Side-chain substitutions in a minibinder for a Streptomyces DNA-binding protein

The starting design is a 94-residue minibinder that lays its beta sheet across a helix of the target, a DNA-binding protein from Streptomyces, and reaches toward the neighboring strands and loops. Every structure and binding outcome here is predicted, and none is measured.

Target sequence: MHDQRRSQLLRGVLDLCLLALIGERPRYGYEFVEALTESGLDLVSEGSIYPLLARMERGGLVDSYRAPSAAGGAPRKYYRLTDAGAAELAAGRATWGTFTVAVTRTLEGQGGAQNSDAGDTGARHDTAGDQ

Starting binder sequence: LKKLSEEQVEEVFEQLIEMGIDVNKSEQELEVELEGEKYTGILLLQSKEKGDKNEASFFAETTNENGDTLYIYVKAKLDKNGEIESMEVELYLD

Structure prediction before any mutation:
Amino acid sequence: MHDQRRSQLLRGVLDLCLLALIGERPRYGYEFVEALTESGLDLVSEGSIYPLLARMERGGLVDSYRAPSAAGGAPRKYYRLTDAGAAELAAGRATWGTFTVAVTRTLEGQGGAQNSDAGDTGARHDTAGDQ
Amino acid sequence: LKKLSEEQVEEVFEQLIEMGIDVNKSEQELEVELEGEKYTGILLLQSKEKGDKNEASFFAETTNENGDTLYIYVKAKLDKNGEIESMEVELYLD
Repeated sequence: MHDQRRSQLLRGVLDLCLLALIGERPRYGYEFVEALTESGLDLVSEGSIYPLLARMERGGLVDSYRAPSAAGGAPRKYYRLTDAGAAELAAGRATWGTFTVAVTRTLEGQGGAQNSDAGDTGARHDTAGDQ
Repeated sequence: LKKLSEEQVEEVFEQLIEMGIDVNKSEQELEVELEGEKYTGILLLQSKEKGDKNEASFFAETTNENGDTLYIYVKAKLDKNGEIESMEVELYLD
């Protein structure tokens, strides 16, 4: 299975994804799994999401309340952004934007632009880059 | 945040079995012992599906006297009578 690559990448951004989902509207834990799955990020265990939410709450990025869900049944614990959470989301989006541009440039620019001054010889950059 | 080993999970798993999780309660008190430390908190019902899956999931944020936090996630498969047929447990320590 090659899901390890996706899982490793996701670990680096899962907090940001959760903050973004909460920023769209308050959600309870199961709704995060649904939303991530719909976005193609379906390697996230529900069990791993709840501790992250709890840490965000302890860190003041989200708070929670209990309310009935539209799906019915017992009340659910919903999460919503605090002002600090909204600021963290905004900062995280900006960082992600520059990060992904840099990564994409690196991945697409492997042809190397090491030009010697003289001729048009294909510069050789050591492509022992990330594998 | 550290996901705990299968041995640590097994210690808590047996206590959850003896406790008898009520799949119809949105909140229920929870007390478990792990490696000599007692953790207490509230087990919260997160989802309950009927039909083909017939599952319920729960999450608890528990603490010990030292302020350490043990996160407990439980996914239970239910039989046709709504009784727990099997459970999967994940533990995380902060």

Binder residues Phe59, Tyr71, Tyr73 and Tyr92 cover the target helix around Tyr50 and Pro51, with polar contacts surrounding them. Each candidate carries substitutions in the parent sequence, meaning the best binder so far, and these are carried forward only if it ranks higher.

The first candidate combines Phe59Asp and Tyr92Phe. Phe59 rests on target Tyr50 and Pro51, and Tyr92 on target Gly47, Ser48 and Pro51. Predicted affinity decreases sharply, and the binder cannot be placed reliably. Burying a charge at position 59 is the likelier cause, though neither change is tested alone.

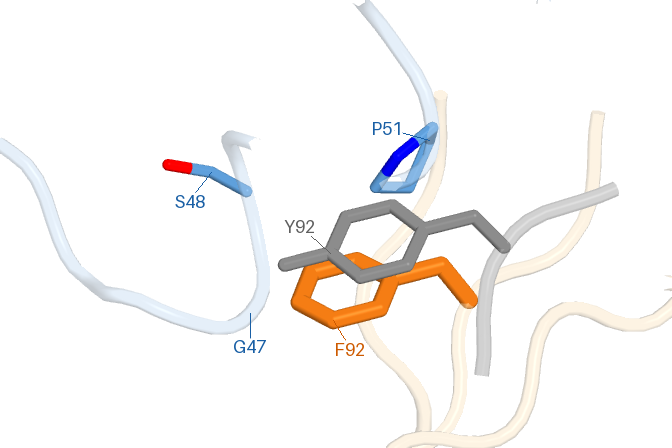
Tyr92Phe beside target Gly47, Ser48 and Pro51, with the old side chain gray, the new one orange and target residues blue. Dashes in these pictures mark polar contacts in a single prediction; some don't hold up in repeat predictions, and the text doesn't count them.

Leu44Phe enlarges a side chain on the binder's second strand that grazes target Arg66. The ranking hardly moves. The ring lies against Arg66, but hydrogen bonds to target Tyr50 and Glu46 disappear elsewhere, perhaps canceling any gain.

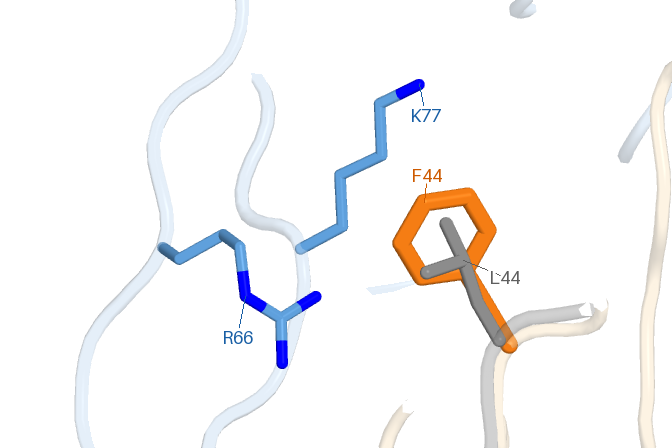
Leu44Phe near target Arg66 and Lys77.

Glu90Thr shortens a fifth-strand residue that hydrogen-bonds to target Ser45. This is predicted to be harmful. The pose becomes uncertain, possibly because threonine cannot reach as far.

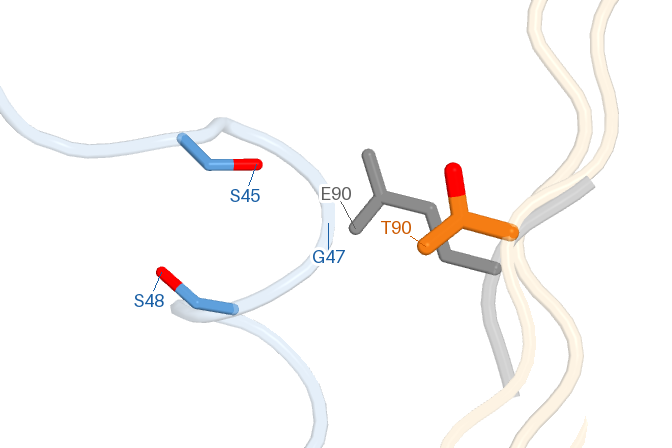
Glu90Thr with target Ser45, Gly47 and Ser48.

Gln46Arg and Glu49Asp alter second-strand residues that hydrogen-bond to target Tyr50 and Tyr30, respectively. The candidate ranks far lower, with no dependable binding arrangement. Arginine may be unwelcome near the target's basic strands, and aspartate may be too short.

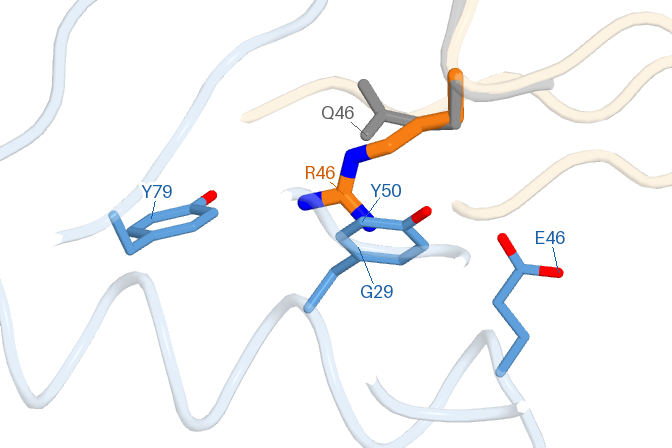
Gln46Arg, overlaid on the parent's pose, near target Glu46, Tyr50 and Tyr79.

Leu44Glu puts an acid where leucine skims target Arg66. Predicted affinity increases greatly, and this becomes the parent sequence. Glu44 forms a salt bridge with target Lys77, and backbone hydrogen bonds appear from binder Ser26 and Leu45 to target Arg66 and from binder Gln46 to Lys77. Charge pairing plausibly draws the strands together, outweighing a salt bridge and hydrogen bonds lost elsewhere.

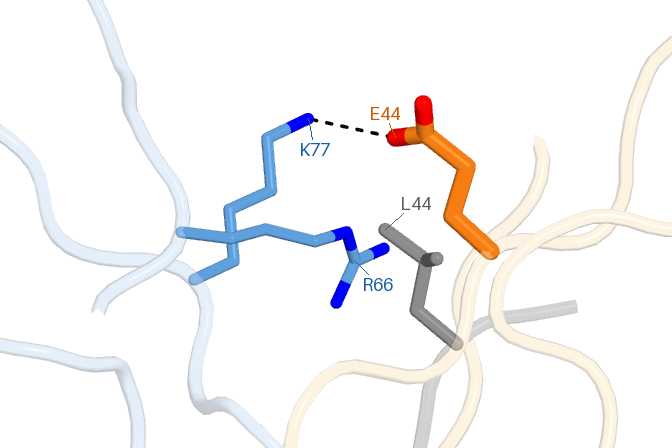
Leu44Glu beside target Arg66 and Lys77.

Ser26Leu changes a loop residue whose backbone bonds to target Arg66, while Thr69Ile changes a fourth-strand residue with no steady contact. The pair is computed to be favorable, and both are kept. Leu26 leans on Arg66, and Ile69 brushes target Arg58. Arginine's hydrocarbon stem can support nonpolar packing, which may explain the gain.

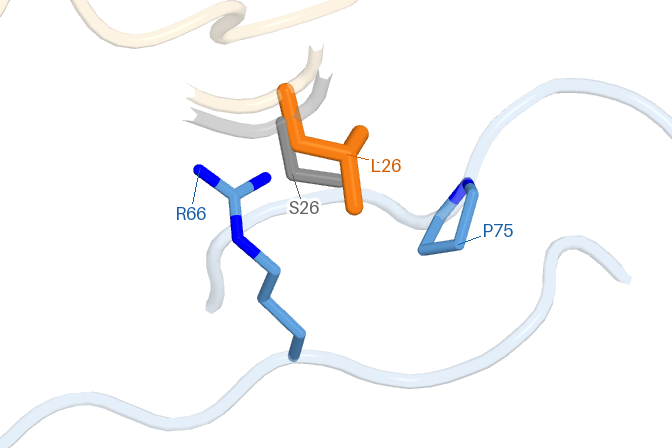
Ser26Leu with target Arg66 and Pro75.

Next come Leu1Met, at the binder's tip against target Pro51 and Leu52, and Gln46Leu, against target Tyr50. Together they are predicted to be harmless. Met1 also reaches target Arg55, and Leu46 stays on Tyr50 while pairing backbones with target Lys77. The loss of binder Lys53's hydrogen bond to target Tyr30 may offset this.

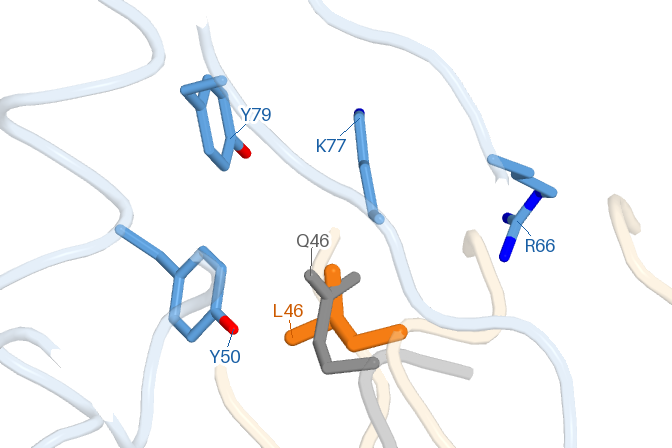
Gln46Leu among target Tyr50, Arg66, Lys77 and Tyr79.

Leu1Val shortens that same tip, and Phe59Tyr adds a hydroxyl to the ring covering target Tyr50, Pro51 and Ala54. This candidate ranks lower. Val1 makes no lasting contact, Tyr59 leaves Ala54, and binder Tyr71 and Asp94 release target Arg58. The hydroxyl may shift the sheet, although the shorter tip could also be responsible.

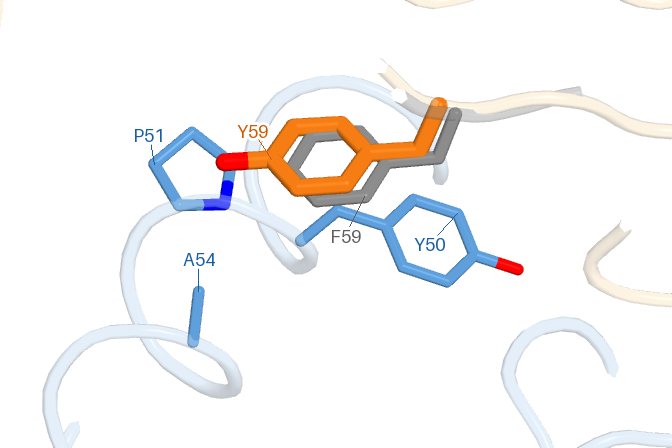
Phe59Tyr with target Tyr50, Pro51 and Ala54.

Glu44Ile replaces the acid paired with target Lys77, and Ser57Val replaces a third-strand serine lightly touching target Glu46 and Tyr50. Predicted affinity increases, so both enter the parent sequence. Ile44 only grazes target Arg66 and Lys77, but Val57 settles against Tyr50. Binder Gln46 gains a hydrogen bond to target Tyr79, and binder Lys75 a salt bridge to Glu46. These gains apparently more than repay the lost charge pair.

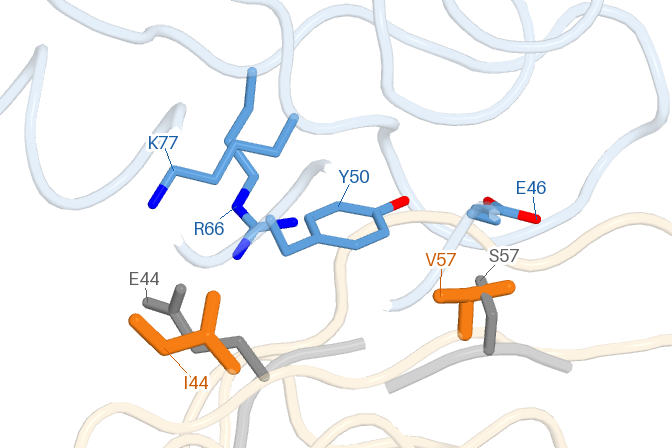
Glu44Ile and Ser57Val with target Glu46, Tyr50, Arg66 and Lys77.

Leu1Met returns with Gly51Glu. Leu1 touches target Pro51, while the loop glycine has no regular partner. Predicted affinity is essentially unchanged. Met1 adds target Arg55 and Glu51 just reaches target Ala71, contacts probably too peripheral to matter.

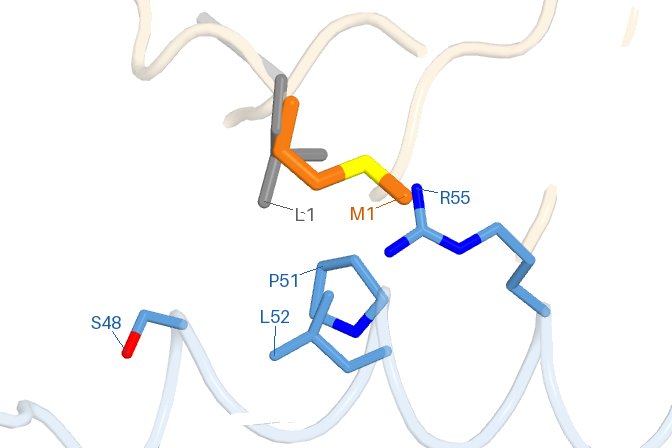
Leu1Met near target Pro51, Leu52 and Arg55.

Ile44Glu revisits the residue skimming target Arg66 and Lys77, while Gln46Met replaces the glutamine contacting target Tyr50, Lys77 and Tyr79. The result ranks level with the parent sequence. Glu44 bridges both basic residues, but methionine gives up the Tyr79 hydrogen bond and binder Lys75 loses target Glu46, suggesting an even trade.

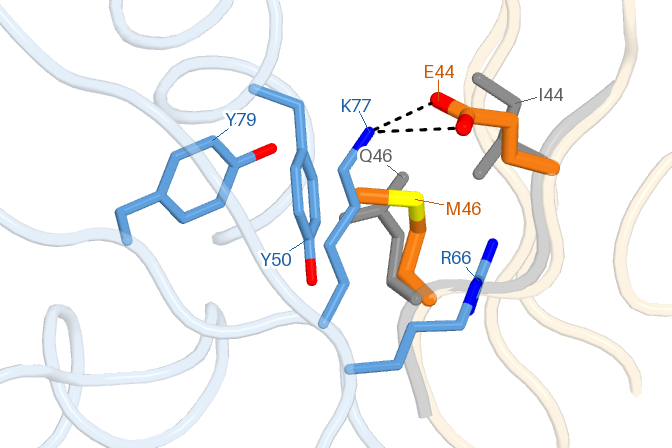
Gln46Met and Ile44Glu with target Tyr50, Arg66, Lys77 and Tyr79.

Leu26Asp changes the leucine on target Arg66, and Gln46Leu removes the amide bonded to target Tyr79. The combination is computed to be unfavorable. Asp26 meets Arg66 without forming a salt bridge, and Leu46 lies against target Tyr50 and Lys77. Binder Val57 loses Tyr50 and binder Tyr73 its bond to target Glu46, so the cost may extend to the center.

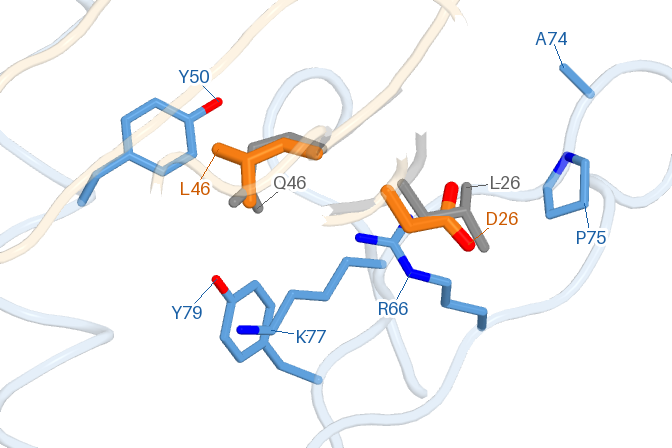
Gln46Leu and Leu26Asp with target Tyr50, Arg66, Lys77 and Tyr79.

Asp94Gln neutralizes the binder's last side chain, which forms a salt bridge with target Arg58. It is predicted to be harmless. Gln94 keeps only a faint contact, perhaps tolerable because binder Glu61 also pairs with that arginine.

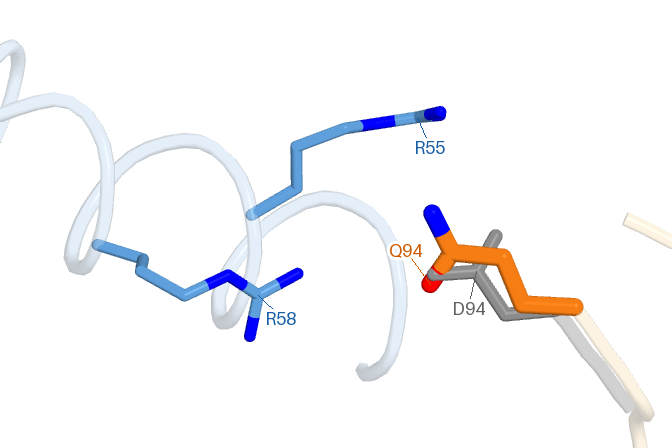
Asp94Gln near target Arg55 and Arg58.

Ile44Val trims the residue grazing target Arg66 and Lys77, and Tyr71Val removes a ring that touches target Pro51 and hydrogen-bonds to target Arg58. Predicted affinity decreases steeply. Val44 behaves much like isoleucine. Val71 retains Pro51 but loses Arg58, and binder Tyr92 lifts off target Ser48 and Pro51, which points toward the missing ring as the cause.

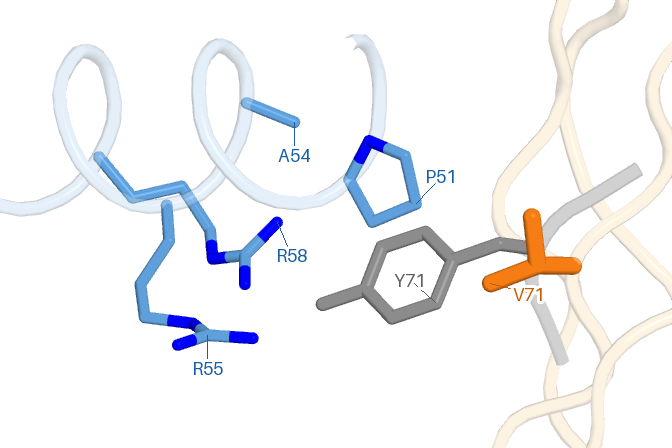
Tyr71Val with target Pro51, Ala54, Arg55 and Arg58.

Leu1Ile and Phe59Arg alter two residues on target Pro51, the second also covering target Tyr50 and Ala54. This pair ranks far lower. Ile1 keeps its contact, whereas Arg59 leaves Pro51 and Ala54 and bonds to target Tyr79, close to the positive target Lys77. Lost packing and charge repulsion probably both contribute.

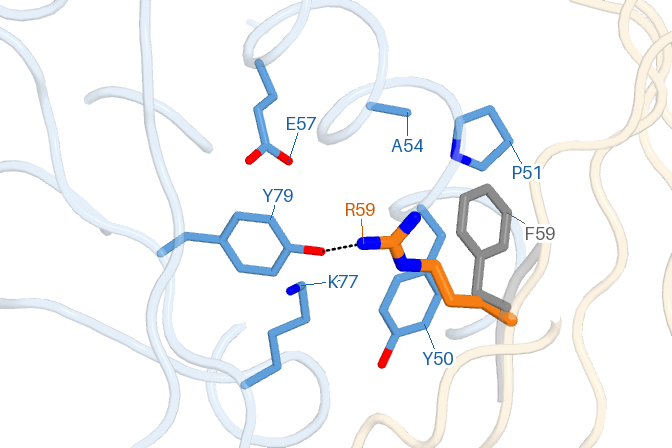
Phe59Arg among target Tyr50, Pro51, Ala54, Lys77 and Tyr79.

Leu26Gln and Ser47Ala change residues lying against target Arg66 and Tyr28, respectively. They are predicted to be harmful. Both contacts survive, and Gln26 even adds a hydrogen bond to Arg66, so the contacts leave this result unexplained.

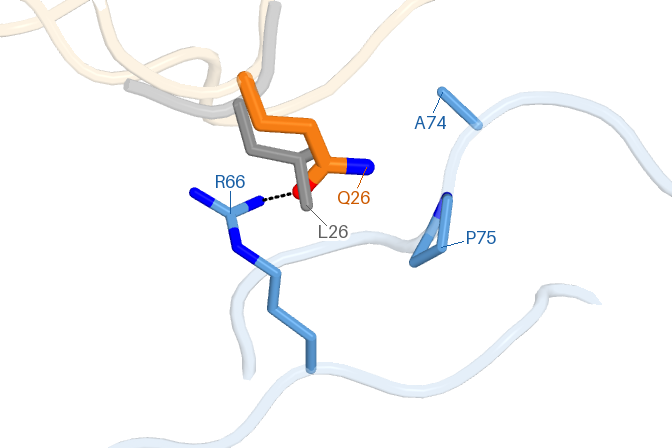
Leu26Gln near target Arg66, Ala74 and Pro75.

Ser47Gln lengthens the side chain on target Tyr28, while Val57Ser restores serine where valine meets target Tyr50. Predicted affinity decreases. Gln47 adds hydrogen bonds to target Glu46 and Tyr50, but Ser57 loses Tyr50. Polar groups must shed water to pair, so the new bonds may not repay the lost packing.

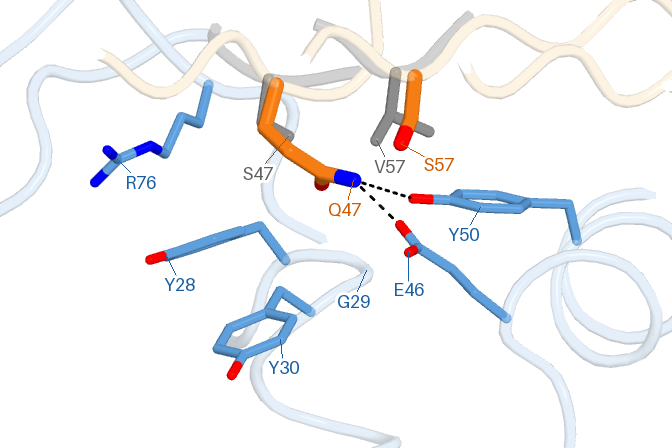
Ser47Gln and Val57Ser with target Tyr28, Glu46, Tyr50 and Arg76.

Glu49Leu and Glu61Leu replace acids that form salt bridges with target Arg76 and Arg58, respectively. The change is computed to be strongly unfavorable, and no trustworthy pose emerges. These charge pairs may anchor opposite sides of the interface, though their separate contributions are unknown.

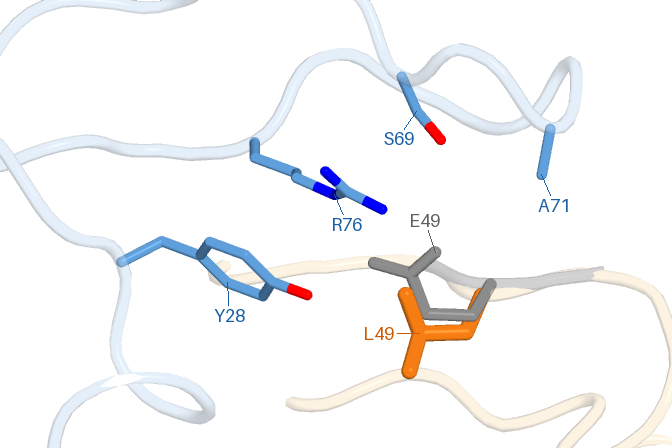
Glu49Leu, overlaid on the parent's pose, near target Tyr28 and Arg76.

Tyr73Phe removes a hydroxyl bonded to target Glu46 from a ring covering target Glu46, Gly47 and Tyr50. The ranking holds about steady. Phenylalanine preserves the packing, suggesting that the ring matters more than its hydrogen bond.

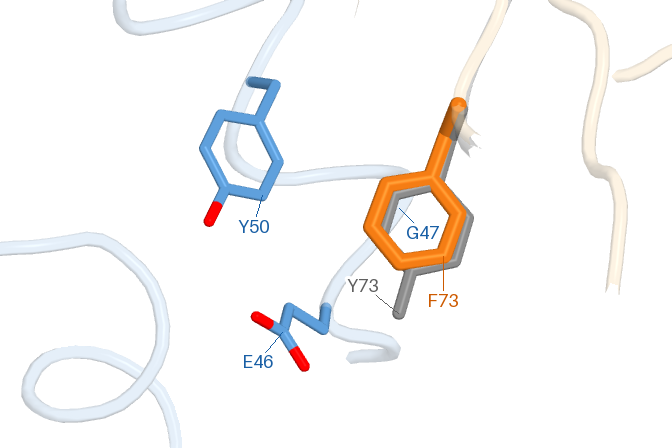
Tyr73Phe with target Glu46, Gly47 and Tyr50.

The best design overall carries Ser26Leu, Leu44Ile, Ser57Val and Thr69Ile. It ranks far higher than the start and has a confidently predicted interface.

Final binder sequence: LKKLSEEQVEEVFEQLIEMGIDVNKLEQELEVELEGEKYTGILILQSKEKGDKNEAVFFAETTNENGDILYIYVKAKLDKNGEIESMEVELYLD

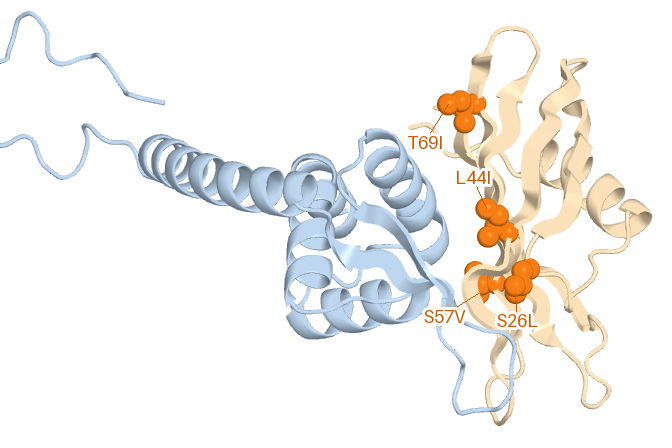
The whole final complex, with the target pale blue, the binder pale orange and side chains that differ from the start as orange spheres.

Against this target, the predictions favor an aromatic and nonpolar patch over the helix bearing Tyr50 and Pro51. On the binder, that means Phe59, Val57, Tyr71, Tyr92 and either tyrosine or phenylalanine at 73. Around it, they favor binder Glu49 and Glu61 facing target Arg76 and Arg58, leucine at 26 against target Arg66, and backbone pairing between binder position 46 and target Lys77. Much of this evidence comes from paired substitutions. At binder position 44, glutamate alone ranks far above leucine, while isoleucine serves well alongside Val57. The binder's ends are more forgiving, accepting Met1 or Gln94.

The predictions discourage a charge at binder position 59, a small side chain at 71, threonine at 90, polar replacements for Leu26, and removing the acids at 49 and 61 together. Extra hydrogen bonds at the edge appear to be a poor exchange for packing at the center.